A tyrosine on a helix, flanked by an aspartate and a cluster of isoleucines, marks the binding site on the target, a RiboL-PSP-HEPN domain-containing protein from Chryseobacterium. The binder is an 88-residue helical minibinder. All structures and binding effects described here are computed, not measured.

Target sequence: MLPIDIFKIINSDEYNNLNNYLISIENFLNIELKKISDNQEKLTGVQENVENNNYSNEIELFNEWRYYYGTVFTSNFRITLLSLIISSLENILKDICYQYKIIKYSSFDINDLKGNSDIEKAKVYLTKVSNKNIGKIPKWSEINDYKFIRNKFIHQNGRVSSKSSDVAQLRTISAKYQGIKLFEKNDEIRIWISDKIFCKNALNDSYSFISNLIDALRDDQ

Starting binder sequence: SRAYRRRLSEALRALADELERLPPPKSEEEVDERAERIVERFREELGDEGVRFFRRIARAVLSLALSKGSNDEEYFRGLREFAEQVAR

Modelled complex:
Amino acid sequence: MLPIDIFKIINSDEYNNLNNYLISIENFLNIELKKISDNQEKLTGVQENVENNNYSNEIELFNEWRYYYGTVFTSNFRITLLSLIISSLENILKDICYQYKIIKYSSFDINDLKGNSDIEKAKVYLTKVSNKNIGKIPKWSEINDYKFIRNKFIHQNGRVSSKSSDVAQLRTISAKYQGIKLFEKNDEIRIWISDKIFCKNALNDSYSFISNLIDALRDDQ
Amino acid sequence: SRAYRRRLSEALRALADELERLPPPKSEEEVDERAERIVERFREELGDEGVRFFRRIARAVLSLALSKGSNDEEYFRGLREFAEQVAR
Repeated sequence: MLPIDIFKIINSDEYNNLNNYLISIENFLNIELKKISDNQEKLTGVQENVENNNYSNEIELFNEWRYYYGTVFTSNFRITLLSLIISSLENILKDICYQYKIIKYSSFDINDLKGNSDIEKAKVYLTKVSNKNIGKIPKWSEINDYKFIRNKFIHQNGRVSSKSSDVAQLRTISAKYQGIKLFEKNDEIRIWISDKIFCKNALNDSYSFISNLIDALRDDQ
Repeated sequence: SRAYRRRLSEALRALADELERLPPPKSEEEVDERAERIVERFREELGDEGVRFFRRIARAVLSLALSKGSNDEEYFRGLREFAEQVAR
């Protein structure tokens, strides 16, 4: 077992934790949404038979709860999970770079490098201290797409001006991936993570990228 | 520095030795306690960055042992291999 293989353990642990989080919260929200829908059906049935005016206020309250569990909480969870997935990826990359700094006796670290992100800095660092170009590792394009979307949520609240230079990339990503949609209104594009499959794919692609990177780096160790 | 590298190597070996000697942790609380006990032995010499790096390895390996209910020889041997490369 080579020193780089320790990161297989970290990658697997991070994957399992995030995957369990995805499954648990998505199931919880679906169960709660089903409870709300079932209770509303019971009230609608009673209202038709009894003509009770008090039920209109309760139906409106159930519609509000359906909105929160079906849209607001679900969307916020998926945004948070995407951010956690990309942060996990960035942290594993930083730790790999730190291992290389130690093993190769490097006089600089990833924080000394130019780049707009930890992922780009890790690419530059590993190119300099190993014989591998991580930009050629399978899933490199995908992890950068997921990072791009995460950054729009963190920095712009998921909203992009229709005049932004980022629009072309955003439209390309929305066409490439399942579970993400774009809504345009008032010269603004709003990003919506519409299905759990988007974060599931982001998690699987992040795991696969790190696994492929570790295999590629084993030849250099 | 050589002193730093020696202390990091010693921390990795201490984790490997503990994995070999003790049964797997029984809870996430025990994972944290065992990881931090080793971290505290080496904190001053490792500094903030070294502690962050080592803690991630220690927690991940101990959490895997908790999840599996066993300490696979592959894990503590891999830690010893890393400790040897660090010490070179």

In the starting model, binder helix 3 runs across the site, with Phe53 against target Tyr98 and Arg56 paired with target Glu14 and Asp95. Helices 1 and 4 supply flanking contacts. Each design adds mutations to the parent, the best binder so far.

## Design 1: positions 57 and 81

The predicted outcome of Ile57Leu with Glu81His is no real change in binding. Leu57 keeps the helix 3 contact with target Ile6 and also reaches Ile10. On helix 4, Glu81 only grazes target Met1, whereas His81 hydrogen bonds to its backbone and packs against Leu2 and Pro3. Binder Phe53 loses target Gln99, which may offset these additions. The parent is retained.

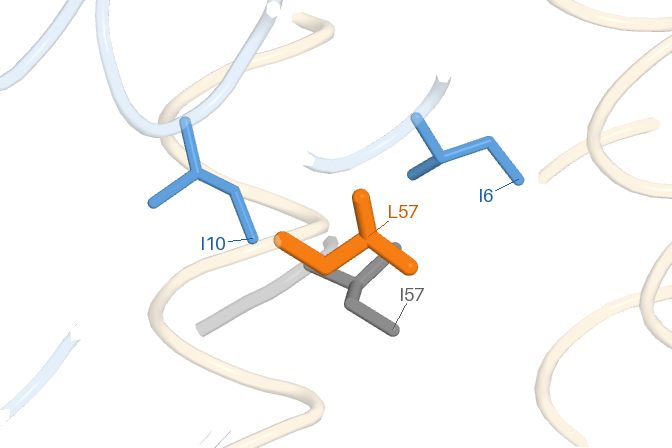
Ile57Leu beside target Ile6 and Ile10, with the old side chain gray, the new one orange and target residues blue. Throughout, dashed lines are the polar contacts of just the one model drawn; the description keeps to bonds found in a majority of the models.

## Design 2: positions 53 and 78

Per the model, Phe53Leu with Gly78Asn probably lowers affinity sharply. Phe53 lies against target Phe7, Asp95, Tyr98 and Gln99, and the smaller leucine no longer reaches Gln99. Asn78 on helix 4 meets target Met1, but nearby binder Phe82 loses target Ile6 and Ile103. Either mutation could be loosening the hydrophobic center, and neither is kept.

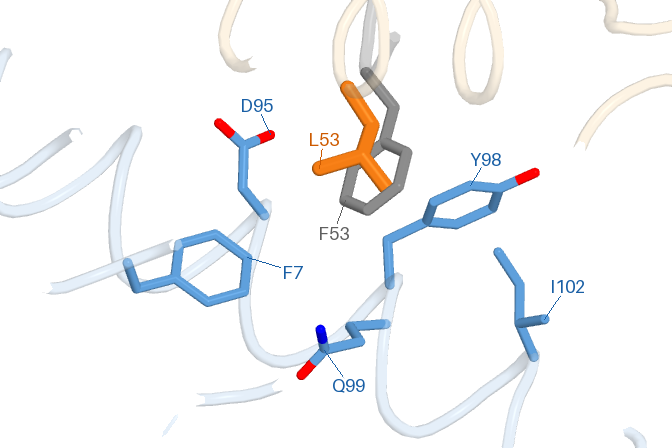
Phe53Leu with target Phe7, Asp95, Tyr98 and Gln99.

## Design 3: positions 8 and 56

Following Leu8Tyr and Arg56Ala, the binder is expected to bind less tightly than the parent. Alanine gives up the arginine's salt bridges to target Glu14 and Asp95, a plausible cost. On helix 1, Tyr8 packs against target Ile102, which Leu8 only brushes, but binder Arg5 loses its hold on that residue. Both mutations are dropped.

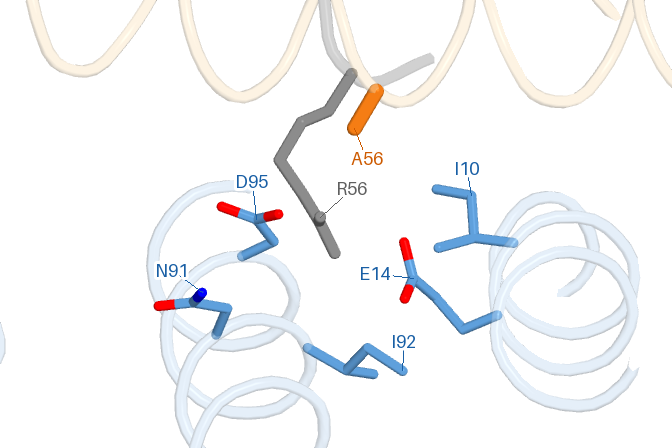
Arg56Ala with target Ile10, Glu14 and Asp95.

## Design 4: positions 49 and 79

In silico, the affinity of the Glu49Lys, Leu79Ala variant is on par with the parent's. Lys49 on helix 3 still rests on target Tyr98 and turns repulsion from Asp109 into a salt bridge, though it now sits near the positive Lys101. Ala79, like the leucine, makes only marginal contact with target Ile6, and binder Phe82 loses that residue. These effects may cancel, and the parent stands.

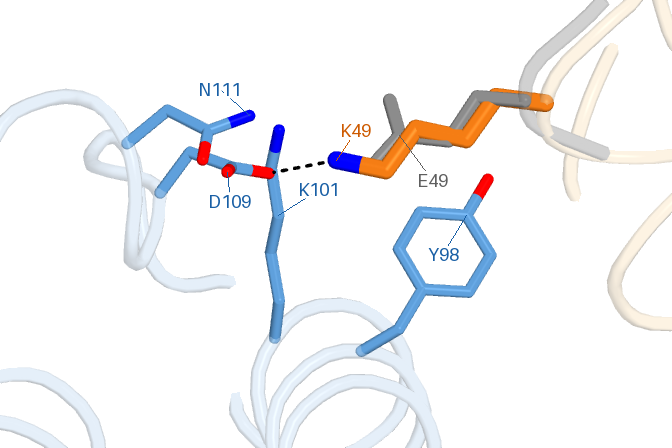
Glu49Lys with target Tyr98, Lys101 and Asp109.

## Design 5: positions 5 and 52

Arg5Lys with Arg52Met yields essentially unchanged predicted binding. Lys5 on helix 1 reproduces the arginine's packing and hydrogen bonds with target Tyr105 and Ile102. Met52 on helix 3 forfeits a salt bridge to target Asp95 and finds no steady partner. That bridge appears dispensable, perhaps because binder Arg56 also pairs with Asp95. Neither mutation is adopted.

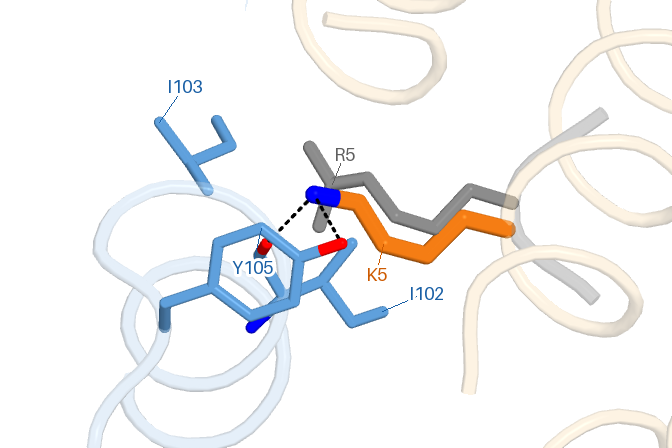
Arg5Lys with target Ile102, Ile103 and Tyr105.

## Design 6: positions 49 and 67

According to the model, Glu49Arg with Ser67Gln probably boosts affinity. Arg49 keeps the packing on target Tyr98 and replaces the charge conflict with Asp109 by a salt bridge, despite the nearby Lys101. Gln67 on helix 3 grazes target Asn16, where serine has no steady contact, and binder Ala60 gains target Ile9. Charge matching may help, but Lys49 forms the same bridge without a net gain, so the arginine's shape or the accompanying mutations may also matter. This design becomes the parent.

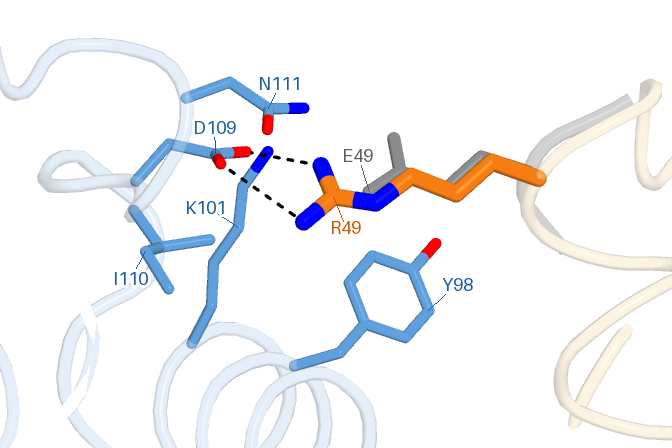
Glu49Arg with target Tyr98, Lys101 and Asp109.

## Design 7: positions 56 and 64

With Arg56Phe and Leu64Glu, the binder is predicted to bind far less tightly. Phe56 packs against target Ile10 and Asp95 but cannot reproduce the salt bridges to Glu14 and Asp95 or the hydrogen bond to the Asn91 backbone. Glu64 keeps the leucine's contact with target Ile9 while putting a charge against that nonpolar side chain. Both substitutions look chemically mismatched, and both are discarded.

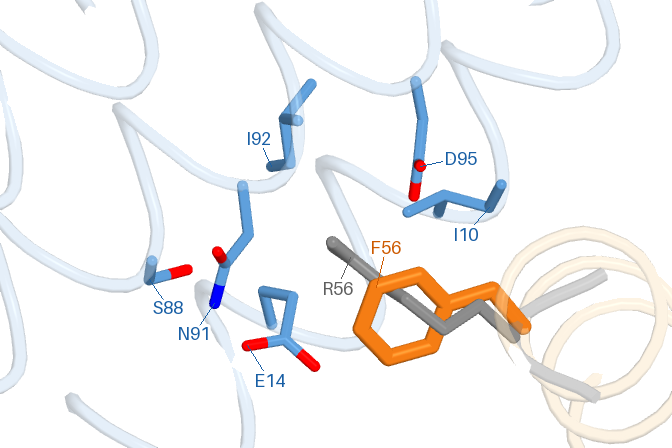
Arg56Phe with target Ile10, Glu14, Asn91 and Asp95.

## Design 8: positions 4 and 78

The computed affinity of the Tyr4Phe, Gly78Ser variant roughly matches the parent's. Without its hydroxyl, residue 4 on helix 1 loses the hydrogen bond and packing with target Tyr98 and settles on Ile102. Ser78 packs against target Met1, which glycine scarcely reaches. The hydrogen bond seems replaceable in this combination, and the parent is unchanged.

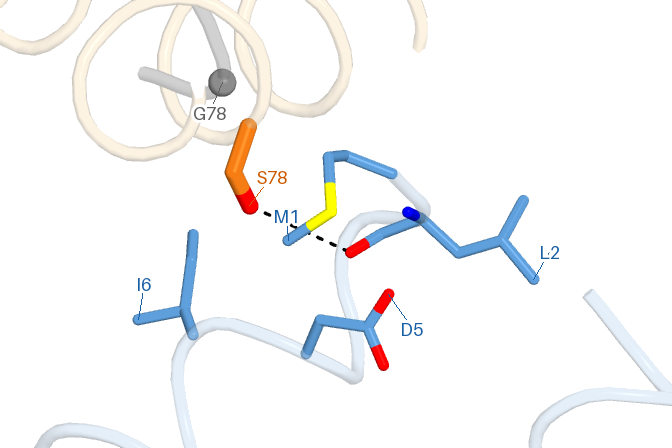
Gly78Ser with target Met1, Leu2, Asp5 and Ile6.

## Design 9: positions 8 and 63

The modelled result of Leu8Val with Ser63Asn is a loss of binding. Leu8 packs against target Ile102 in this parent, and the shorter valine barely reaches it. Asn63 on helix 3 preserves the serine's hydrogen bond to target Asp13. Binder Phe53 and Ala60 lose target Phe7 and Ile9, respectively, so thinner hydrophobic packing is a possible cause. The pair is set aside.

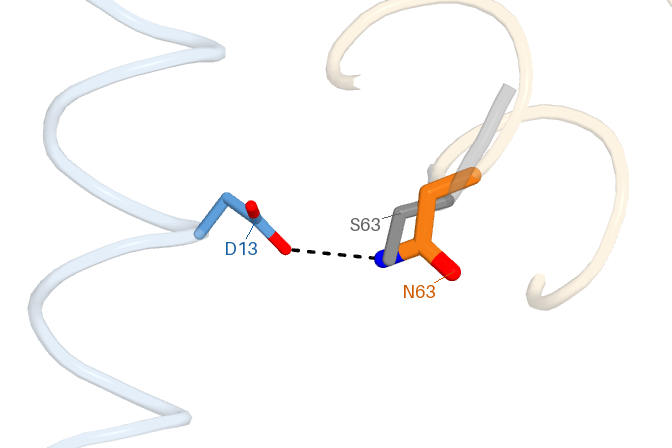
Ser63Asn beside target Asp13.

## Design 10: positions 5 and 75

The model indicates that Arg5Phe with Tyr75Arg probably reduces affinity severely. Phe5 packs against target Ile102 and Tyr105 but cannot donate the hydrogen bond that arginine and lysine make to the Ile102 backbone. On helix 4, Arg75 loses the tyrosine's contact with target Met1 and brings a charge against Ile9. Either change could account for the decline, and neither is retained.

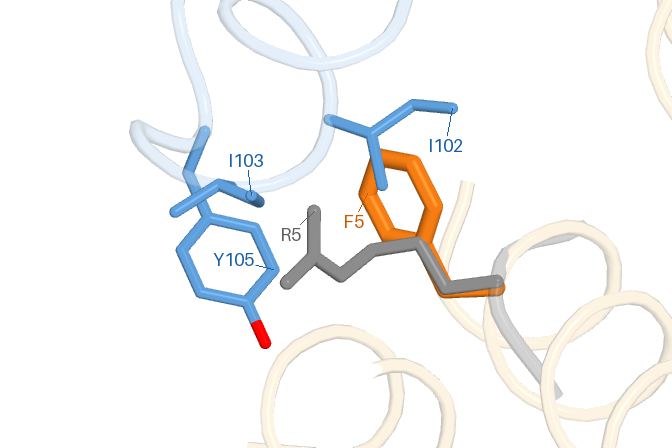
Arg5Phe with target Ile102, Ile103 and Tyr105.

## Design 11: positions 75 and 79

After Tyr75Val and Leu79Val, the binder is expected to bind more tightly. Val75 keeps target Ile9 but loses Met1, while Val79, like the leucine, only skims Ile6. Binder Glu81 gains target Pro3, and binder Arg56 stops packing on target Asn91. These contacts do not readily explain the gain, although smaller nonpolar side chains may let helix 4 seat better. Both mutations pass into the new parent.

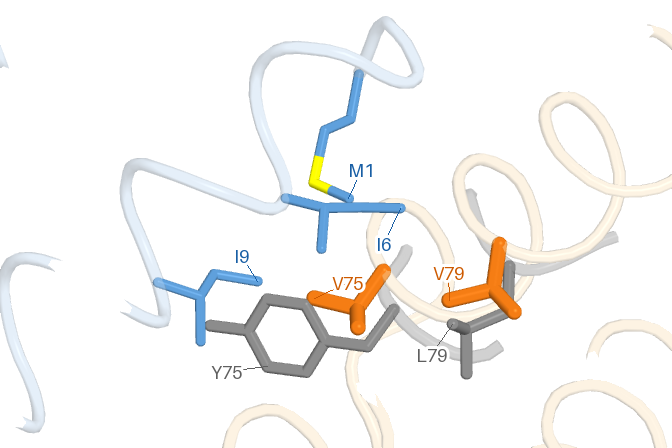
Tyr75Val and Leu79Val with target Met1, Ile6 and Ile9.

## Design 12: positions 53 and 56

In silico, the affinity of the Phe53Ile, Arg56Glu variant falls far below the parent's. The model cannot place this binder reliably, so its contacts are unknown. Isoleucine removes the ring that lies against target Phe7 and Tyr98, and glutamate would face the acidic Glu14 and Asp95 that arginine pairs with. Poorer packing and repulsion are both plausible. The parent is kept.

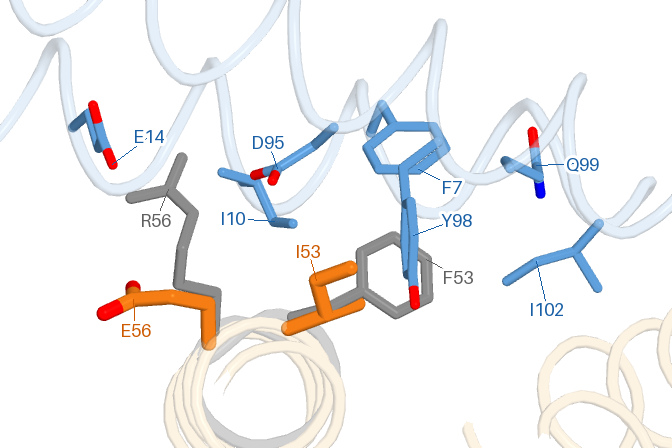
Phe53Ile and Arg56Glu laid onto the parent's pose, with target Phe7, Glu14, Asp95 and Tyr98.

## Design 13: positions 53 and 60

Phe53Trp with Ala60Glu results in weaker predicted binding. Trp53 adds a hydrogen bond to target Gln99 but loses Phe7. Glu60 extends the alanine's packing on target Ile9 and Ile10 to Ile6, yet it places a negative charge on this nonpolar patch, close to Asp13. The added contacts apparently do not repay these costs, and the mutations are dropped.

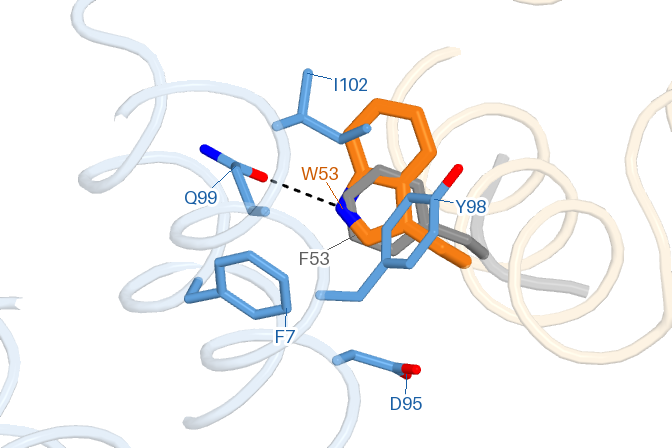
Phe53Trp with target Phe7, Asp95, Tyr98 and Gln99.

## Design 14: positions 56 and 57

Per the model, Arg56Lys with Ile57Val probably lowers affinity. Lys56 keeps the salt bridge to target Asp95 but not the one to Glu14, while Val57 still touches Ile6. Positive charge alone may be insufficient here, since arginine's broad guanidinium group can span acids that a lysine amine does not. The smaller valine may also contribute. Neither mutation is carried forward.

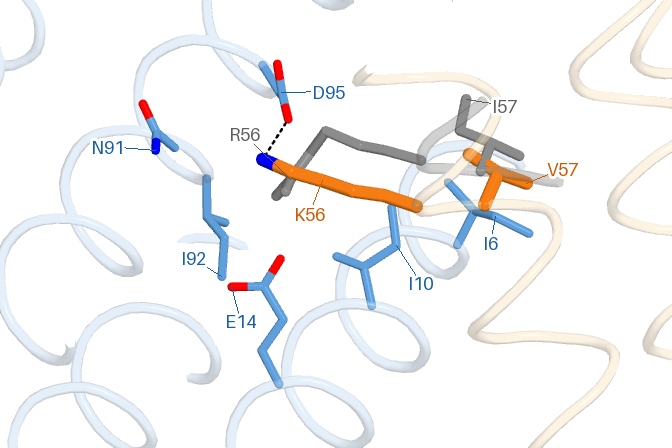
Arg56Lys and Ile57Val with target Ile6, Glu14 and Asp95.

## Design 15: positions 56 and 82

Following Arg56Tyr and Phe82Asn, the binder is predicted to bind much more weakly. No dependable placement emerges for this variant. Tyrosine removes the charge facing target Glu14 and Asp95, and asparagine replaces a ring packed against Pro3, Ile6, Gln99 and Ile103 with a small polar group. Their separate costs cannot be resolved, and the parent stands.

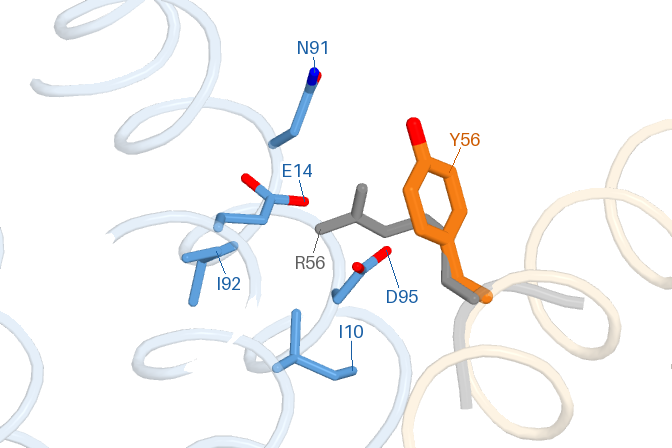
Arg56Tyr laid onto the parent's pose, with target Ile10, Glu14 and Asp95.

## Design 16: positions 18 and 78

The computed affinity of the Glu18Ser, Gly78Ala variant improves over the parent's. Residue 18 on helix 1 has no steady target contact in either form. Ala78 packs against target Met1 and Ile6, which glycine only grazes, and binder Val75 regains Met1. The methyl group may fill a small gap and stabilize helix 4, though an indirect effect of Ser18 is not excluded. This design becomes the parent.

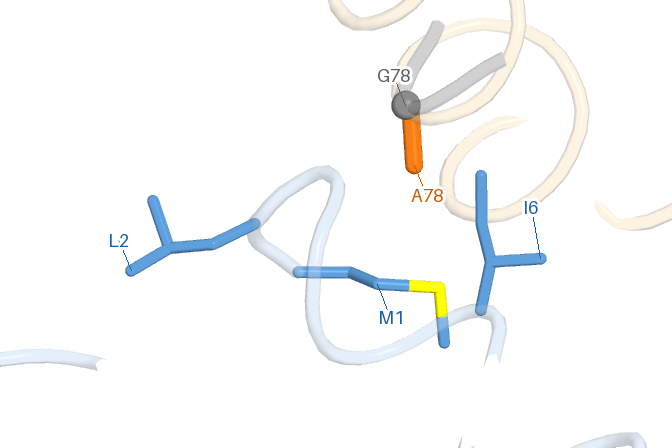
Gly78Ala with target Met1, Leu2 and Ile6.

## Design 17: positions 52 and 82

The predicted outcome of Arg52Gly with Phe82Tyr is a loss of binding. In this parent Arg52 hydrogen bonds to target Asn91, a link that glycine removes. Tyr82 keeps the phenylalanine's contacts and adds target Ile103, but binder Arg56 loses its bridge to target Glu14 and binder Gln85 leaves target Pro3. Because methionine is tolerated at position 52 in an earlier parent, helix loosening by glycine or a poorly accommodated Tyr82 hydroxyl may be responsible. Both mutations are discarded.

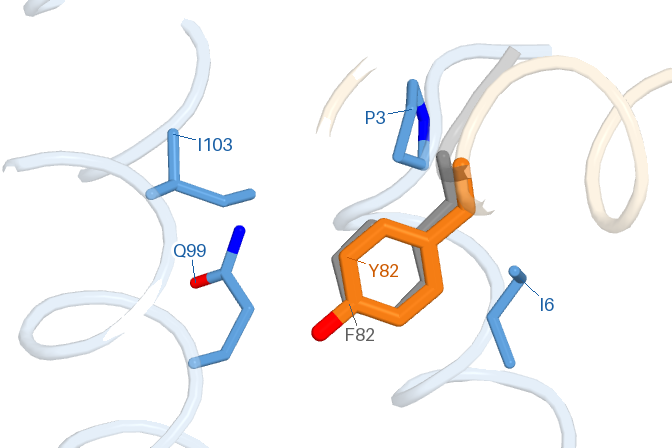
Phe82Tyr with target Pro3, Ile6, Gln99 and Ile103.

## Design 18: positions 4 and 60

According to the model, Tyr4Lys with Ala60Phe probably weakens affinity greatly. Lys4 loses the tyrosine's hold on target Tyr98 and gains no steady contact. Phe60 still meets target Ile9 and Ile10 and reaches Asp13, while binder Ile57 shifts from target Ile6 to Phe7, suggesting that the bulky ring displaces helix 3. The parent is retained.

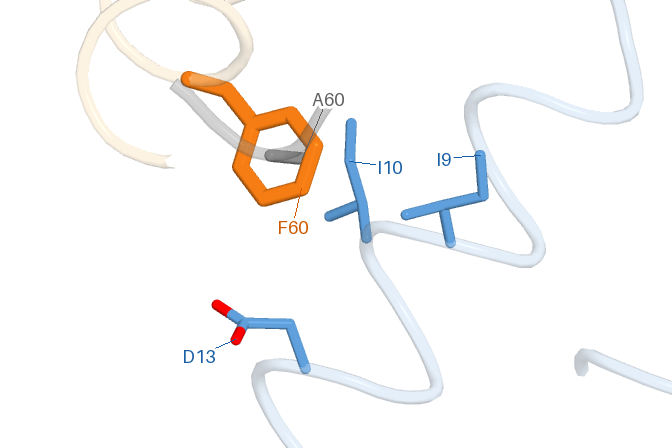
Ala60Phe with target Ile9, Ile10 and Asp13.

## The final binder

Design 16 is the best overall, carrying Glu18Ser, Glu49Arg, Ser67Gln, Tyr75Val, Gly78Ala and Leu79Val. Its interface is modelled with confidence, and its predicted binding is far stronger than that of the starting binder.

Final binder sequence: SRAYRRRLSEALRALADSLERLPPPKSEEEVDERAERIVERFREELGDRGVRFFRRIARAVLSLALQKGSNDEEVFRAVREFAEQVAR

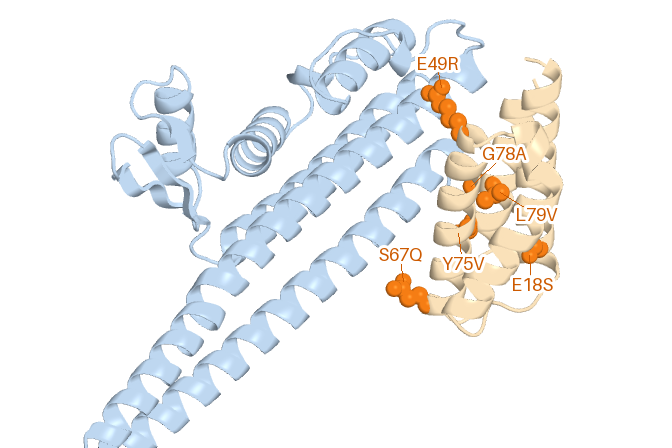
The final complex, with the target pale blue, the binder pale orange and side chains that differ from the start as orange spheres.

## What the target wants

Because every design pairs mutations, individual preferences remain inferences. The predictions favor phenylalanine at binder positions 53 and 82, covering the target surface around Pro3, Ile6, Phe7, Tyr98 and Gln99. They also favor arginine at 56, spanning target Glu14 and Asp95. Every design that replaces one of these residues has weaker predicted binding.

Along target Met1, Ile6, Ile9 and Ile10, the preferred binder side chains are nonpolar and of modest size: alanine at 60 and 78, valine at 75 and 79, and isoleucine or leucine at 57. At the other end of the site, the models favor binder Arg49 opposite target Asp109, arginine or lysine at 5 to reach the target Ile102 backbone, and an aromatic ring at 4.

The predictions argue against charges at binder positions 60, 64 and 75, bulk at 60, and glycine at 52. Extra contacts alone are a poor guide, since several designs add them without any computed gain.